Biochemist: How does the starting design, a 65-residue minibinder, sit on segregation and condensation protein B from Chloroflexota?

Target: MEILARIEALLFVSAGPISIQQLASALEISARELEQAIQQLDAQYQDRGLRLQKSTAGYQLVSAPEAAKDIERFLGLEEITQLSRAGLEVLAIIAYQQPITRPLVDSVRGVNSDSVLRTLLRHGLIEEVGRSEGPGRPFLYTTTTDFLSYFGLGSLQDLPPLQIDSEGALSQKPDPEIHREVATLDE

Starting binder: SNPPSLALLQRLLDANKRVDKRRARRLRAAGDAEGAREAARQYFLAELLEAEYFGLPPPPYRAEV

Here is the predicted structure of the unmutated complex.
Amino acid sequence: MEILARIEALLFVSAGPISIQQLASALEISARELEQAIQQLDAQYQDRGLRLQKSTAGYQLVSAPEAAKDIERFLGLEEITQLSRAGLEVLAIIAYQQPITRPLVDSVRGVNSDSVLRTLLRHGLIEEVGRSEGPGRPFLYTTTTDFLSYFGLGSLQDLPPLQIDSEGALSQKPDPEIHREVATLDE
Amino acid sequence: SNPPSLALLQRLLDANKRVDKRRARRLRAAGDAEGAREAARQYFLAELLEAEYFGLPPPPYRAEV
Repeated sequence: MEILARIEALLFVSAGPISIQQLASALEISARELEQAIQQLDAQYQDRGLRLQKSTAGYQLVSAPEAAKDIERFLGLEEITQLSRAGLEVLAIIAYQQPITRPLVDSVRGVNSDSVLRTLLRHGLIEEVGRSEGPGRPFLYTTTTDFLSYFGLGSLQDLPPLQIDSEGALSQKPDPEIHREVATLDE
Repeated sequence: SNPPSLALLQRLLDANKRVDKRRARRLRAAGDAEGAREAARQYFLAELLEAEYFGLPPPPYRAEV
């Protein structure tokens, strides 16, 4: 069997990433020979429904990104992703700063959130839990257990703490070290 | 959009991905293949939401995260 086909078979049988060392050992070739063969195999996937993904844990067969909508529909995930960008943004604000009023949500967003809050209430992802003592006595909002289910959280304690940069602002980019560190430690 | 709100959303999605990945691995190690698959689906969902909201390329699906 050709070396590319042997690599593909091992990647298919593995449920997760296989390290360069494990692959090279199983195939009885050097890591250098393996990486050269992997580059050739990767080129064969250019227009297919599978792709070769590299991570710190090794190599894995994954679906093509272009198939994401087909997969979303096939797995029945479309109903879960029906919230707007504004809805997700408001949910994040409430999740971290609850109990919170609409004027404070608007302050964080810089835009009016009235219609978004009504939509989130209708979906059962937030709830009113009383009134503030401030002017107008606006309602206070919190997330619900349906919110936890929507994001796969066991509790609000699963939310990471906020990070503040040297200028006193929240981090604006995902922290790739958090994902890489967790994956390495948990594997 | 407001940078603080985008940072909060990114943190929520990062938590979702981390929790789902850890849950998938624990359930798989415990022999609960169906639970592990559900956790992997939730991980894919978090990546879909991230891609849609931040205008990123769509994610690949991973049967095992």

Structural biologist: The binder's first helix lays Leu8, Leu9 and Leu12 on a hydrophobic target surface that includes Ala92, Tyr96 and Phe151. Its second helix covers target Ile71, Leu75, Leu77 and Thr81, and its tail runs along target Val62 and Ser63. All structures and binding effects here are computed estimates, with no experimental test behind them.

Biochemist: Call the best design so far the template. What does F44R do to it?

Structural biologist: It is predicted to be harmful. Binder Phe44, in the second helix, rests against target Ala68, Ile71 and Leu77. The arginine variant cannot be placed reliably, so its contacts are unknown, but a charge probably suits this nonpolar patch poorly.

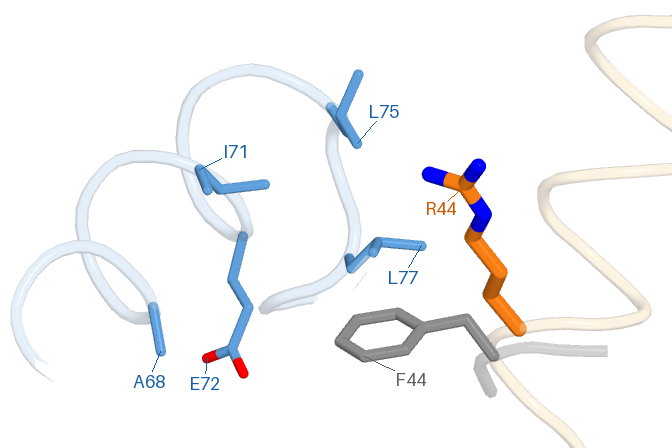
F44R near target Ala68, Ile71 and Leu77, with the old side chain gray, the new one orange and target residues blue. Here and below, any dashes link polar atoms that lie close in one sampled model; a bond that most other predictions lack is treated as absent in the text.

Biochemist: And A15S, in the first helix?

Structural biologist: That is predicted to be harmless but no gain, so the template stays. Binder Ala15 touches target Leu159 and Pro160. Serine keeps the proline contact and hydrogen-bonds to the backbone of target Asp158, apparently an even trade.

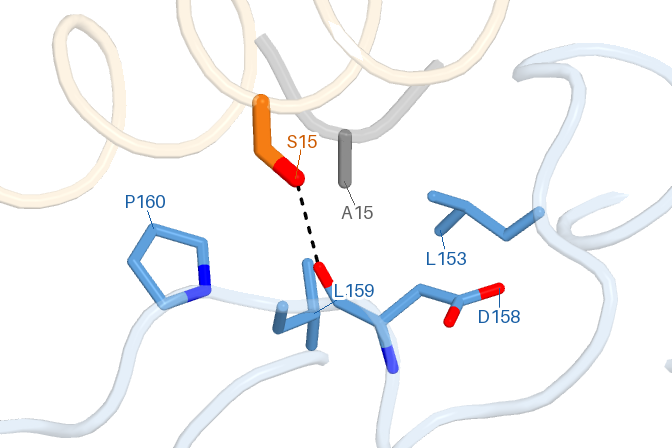
A15S beside target Asp158, Leu159 and Pro160.

Biochemist: What about R11G with D20T?

Structural biologist: The pair is computed to be strongly favorable and becomes the template. In the first helix, Arg11 lies against target Tyr96 and Pro160, which glycine hardly reaches. Binder Asp20 only grazes target Gly152, as threonine does Phe151 and Gly152. Elsewhere, binder Leu8 gains target Ile164. Shedding bulk or charge beside nonpolar surface may help, but neither change can be credited alone.

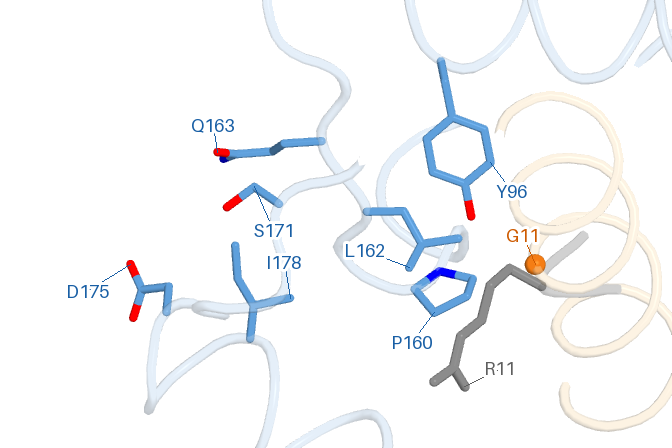
R11G near target Tyr96 and Pro160.

Biochemist: How do L12V and R41Q fare together?

Structural biologist: They are predicted to be harmless, without displacing the template. In the first helix, valine keeps target Ala92, Phe151 and Leu159 while exchanging Phe147 for Tyr96. In the second, glutamine keeps target Leu75 and adds Leu77. Both patches stay covered, which may explain the tolerance.

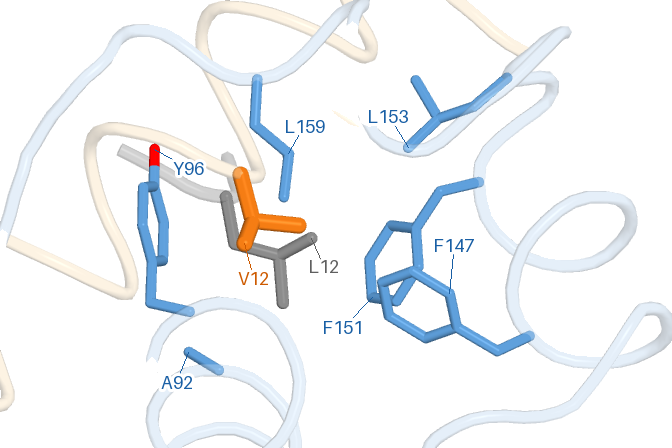
L12V among target Ala92, Tyr96, Phe147 and Phe151.

Biochemist: What happens with P60R in the tail?

Structural biologist: It is computed to be unfavorable. Binder Pro60 sits on target Val62, whereas arginine hydrogen-bonds to the backbone of target Phe12. Next door, binder Tyr61 loses its backbone hydrogen bonds to target Ser63, suggesting that the rigid proline holds the tail in register.

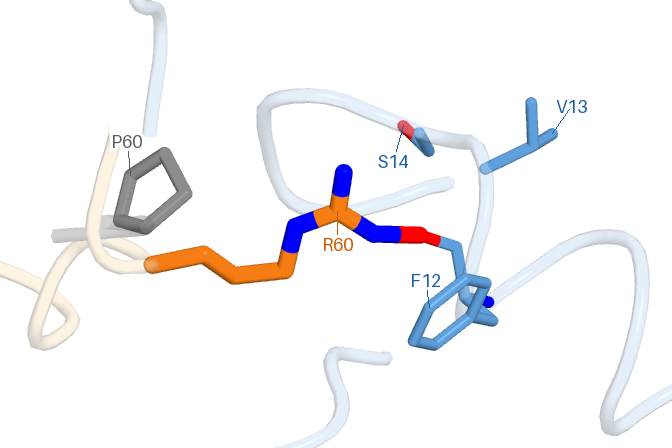
P60R near target Phe12, Val13 and Ser14, with the old binder laid onto the new pose.

Biochemist: And Y61T?

Structural biologist: This change is predicted to be very harmful. Binder Tyr61 lies against target Ile71 and Leu75. Threonine preserves the backbone bonds to target Ser63 and even adds a side-chain bond, but no longer reaches Leu75. The extra bond seems a poor substitute for the ring's packing.

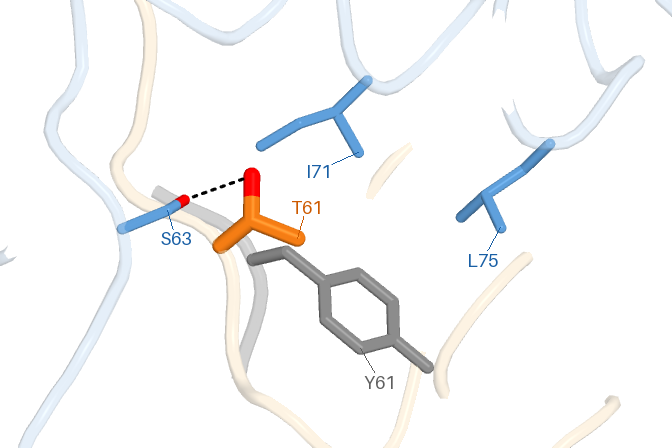
Y61T beside target Ser63, Ile71 and Leu75.

Biochemist: What does Y61N do at the same position?

Structural biologist: It is computed to be strongly unfavorable. No dependable pose emerges, so I cannot describe new contacts. Like threonine, asparagine is small and polar, and probably cannot cover target Ile71 and Leu75 as a ring does.

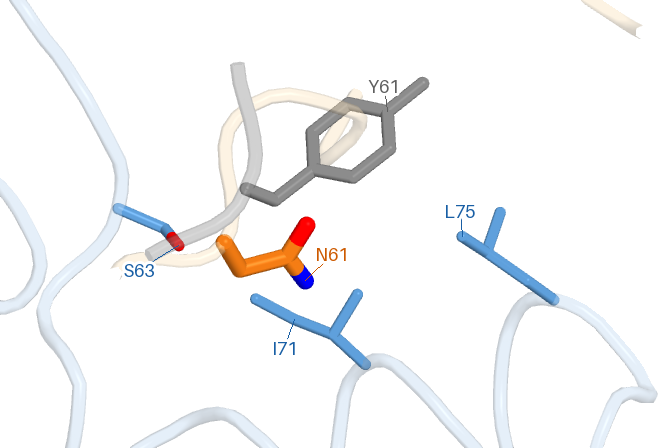
Y61N near target Ser63, Ile71 and Leu75, with the variant laid onto the earlier design's pose.

Biochemist: Back in the first helix, what about N16M?

Structural biologist: It is predicted to be very helpful and joins the template. Both side chains touch target Phe151, but flexible, nonpolar methionine is plausibly the better partner for an aromatic ring. Binder Thr20 also settles against target Gly152, and binder Arg41 gains a hydrogen bond to the backbone of target Leu75.

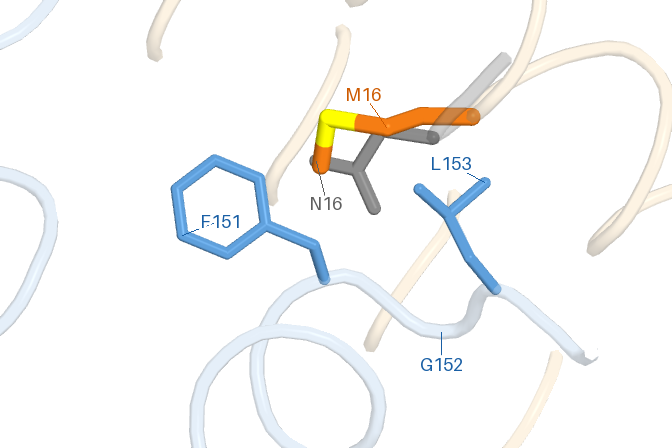
N16M beside target Phe151, Gly152 and Leu153.

Biochemist: And M16I?

Structural biologist: Isoleucine is computed to be unfavorable, so methionine stays. It keeps target Phe151 and adds Leu153, but binder Leu12 loses target Phe151 and Leu159. Hydrophobicity alone appears insufficient, as branching near the backbone may disturb neighboring packing.

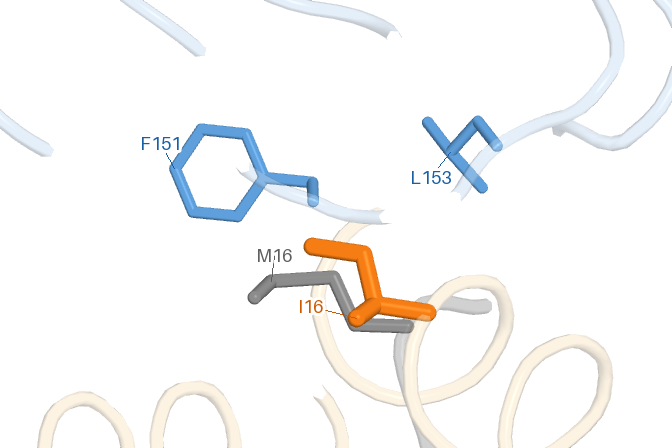
M16I beside target Phe151 and Leu153.

Biochemist: How does the round with A15I go?

Structural biologist: The change is predicted to be harmful. Binder Ala15 now touches only target Leu159, and isoleucine adds Asp158 and Pro160. However, binder Leu12 loses that leucine, and binder Arg18 loses its bond to the target Asp158 backbone. Since serine is tolerated, the site seems to want something small.

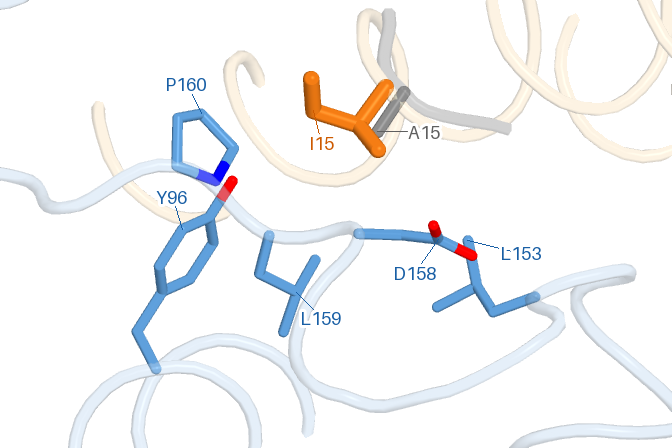
A15I against target Asp158, Leu159 and Pro160.

Biochemist: What about L45F with Y61F?

Structural biologist: Together they are computed to be unfavorable. At binder position 45, in the second helix, phenylalanine keeps target Leu77 and Ile80 and adds Tyr150. Binder Phe61 retains the tyrosine's contacts, while binder Arg41 loses its bond to target Leu75. Either crowding at 45 or the missing hydroxyl at 61 could be responsible.

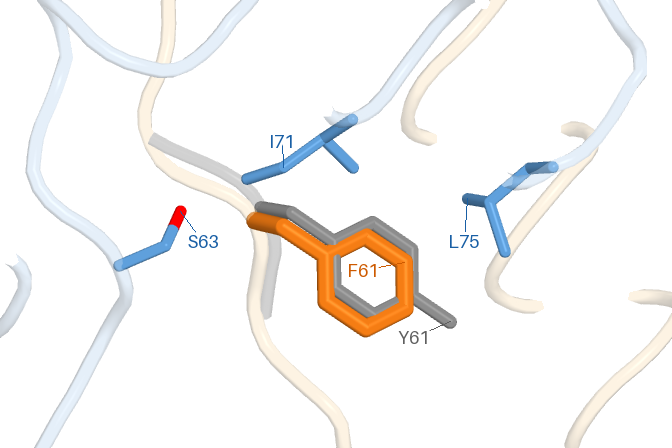
Y61F beside target Ser63, Ile71 and Leu75.

Biochemist: And T20F with R62K?

Structural biologist: That combination is predicted to be very harmful. Phenylalanine adds target Phe151 to threonine's Gly152 contact, and lysine rests on target Val62 as the tail's arginine does. Binder Leu12 and Val19 lose target Leu159 and Leu153, respectively. The bulky ring may shift the first helix, though this round does not isolate it.

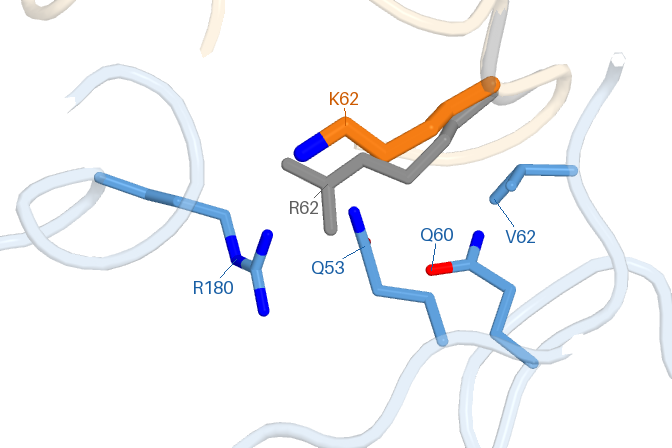
R62K near target Gln53, Gln60 and Val62.

Biochemist: What do Q42R and F44M do in the second helix?

Structural biologist: They are computed to be strongly unfavorable. Binder Gln42 bonds to the backbone of target Ser149 and touches Gly152, whereas arginine turns to target Tyr150. Methionine meets target Leu75 but abandons Ala68, Ile71 and Leu77. Uncovering that patch is a plausible cost, although either change could contribute.

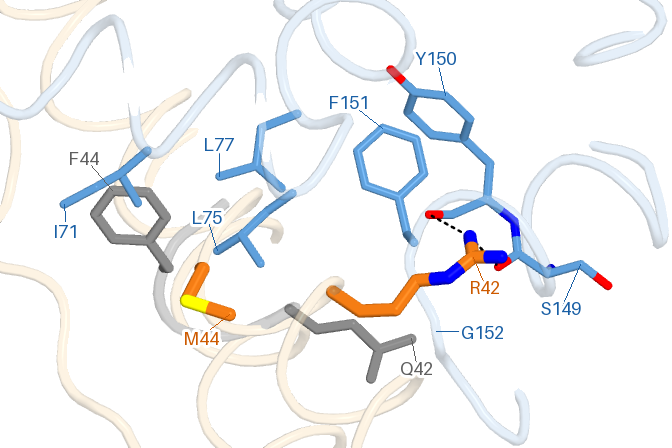
Q42R and F44M near target Ile71, Leu75, Leu77, Ser149 and Tyr150.

Biochemist: How about E64L, near the tail's tip?

Structural biologist: It is predicted to be harmless, and the template keeps glutamate. Both residues touch target Ala15 and Gly16 and bond through their backbone to target Gln60, so side-chain identity seems to matter little.

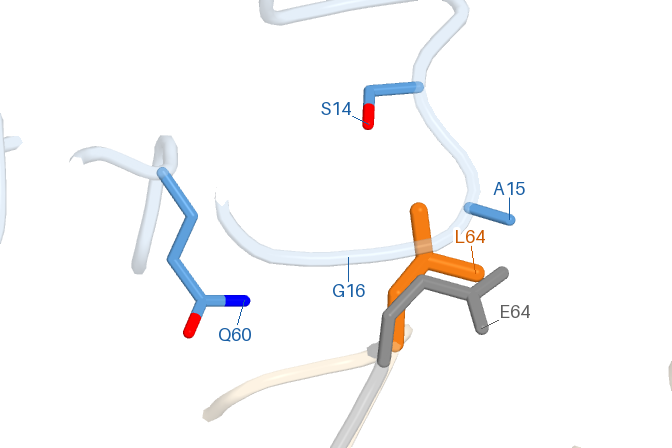
E64L beside target Ala15, Gly16 and Gln60.

Biochemist: And L48K?

Structural biologist: Lysine there is predicted to be very harmful. Binder Leu48, in the second helix, lies against target Glu72 and Thr81. Lysine adds a salt bridge to the former and a hydrogen bond to the latter, but binder Leu45 loses target Leu77, and binder Arg41 its bond to target Leu75. The new bonds probably fail to repay the cost of partly burying a charge.

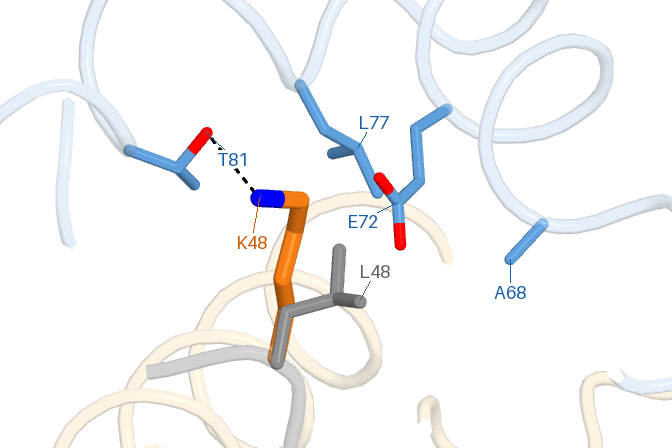
L48K among target Glu72, Leu77 and Thr81.

Biochemist: What does Q42Y do?

Structural biologist: It is computed to be unfavorable. Tyrosine keeps glutamine's contacts with target Ser149 and Gly152 and adds Tyr150, while binder Leu49 loses target Phe151. A larger residue here may disturb nearby packing, which would also fit the round containing arginine.

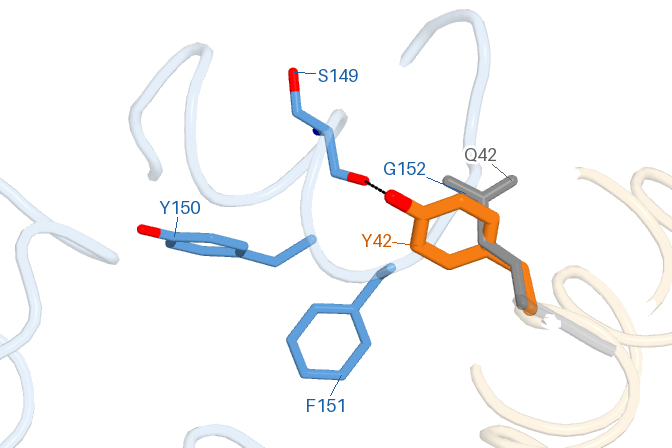
Q42Y beside target Ser149, Tyr150 and Gly152.

Biochemist: What about S5V?

Structural biologist: It is predicted to be helpful and enters the template. Early in the first helix, Ser5 by now touches only target Ile93. Valine contacts both that residue and target Glu89, and binder Tyr53 gains target Leu88. A small nonpolar side chain probably covers this surface better.

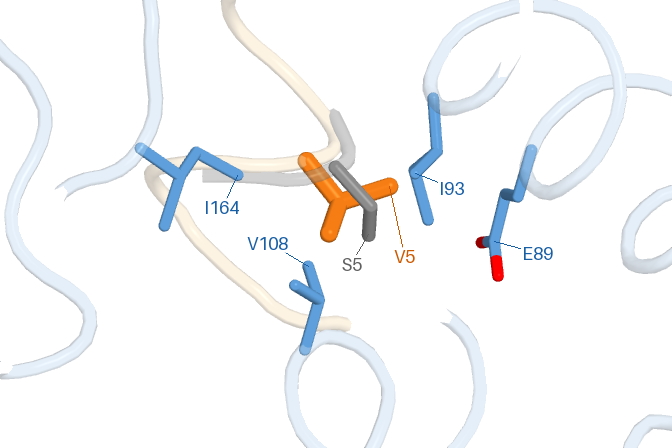
S5V beside target Glu89 and Ile93.

Biochemist: And P4L with R62E?

Structural biologist: The pair is computed to be neutral, leaving the template unchanged. At the start of the first helix, leucine keeps target Leu170 and swaps Ile164 for Val108. Glutamate stays on target Val62 and adds hydrogen bonds to Gln53 and Gln60. Binder Val5 and Leu8 lose some contacts, perhaps cancelling any gain.

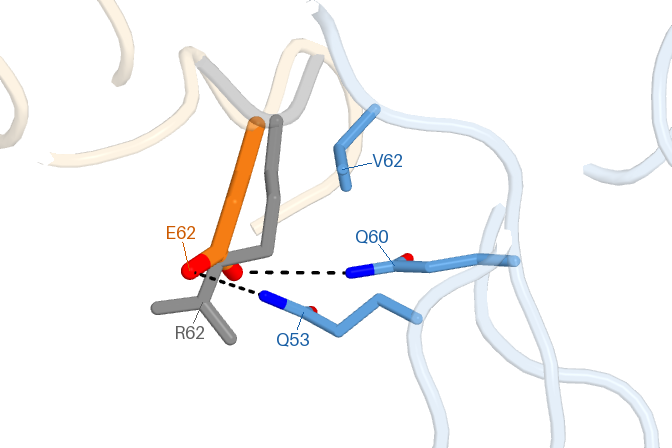
R62E beside target Gln53, Gln60 and Val62.

Biochemist: Which design ranks highest overall?

Structural biologist: The one carrying S5V, R11G, N16M and D20T, computed to be far more favorable than the start and modeled with a confident interface.

Its sequence: SNPPVLALLQGLLDAMKRVTKRRARRLRAAGDAEGAREAARQYFLAELLEAEYFGLPPPPYRAEV

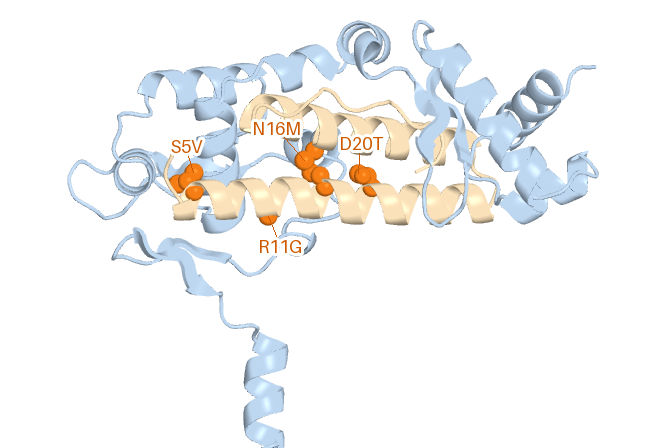
The whole final complex, with the target pale blue, the binder pale orange and side chains that differ from the start as orange spheres.

Biochemist: So what does this target want from a binder?

Structural biologist: The predictions favor nonpolar side chains that fit without crowding. On the binder's first helix, that means Val5, Leu8, Leu9 and leucine or valine at 12, with a small residue at 15 and flexible Met16 against target Phe151. Gly11 and Thr20 are favored as a pair. On the second helix, they favor keeping Gln42 and the hydrophobic face of Phe44, Leu45, Leu48 and Leu49. In the tail, they favor Pro60 and aromatic Tyr61, whose backbone pairs with target Ser63, while position 64 is more forgiving.

They disfavor positive charge at binder positions 44, 48 and 60, isoleucine at 15 or 16, extra bulk at 42, and small polar residues at 61. In these models, an added hydrogen bond or salt bridge seldom makes up for lost hydrophobic packing.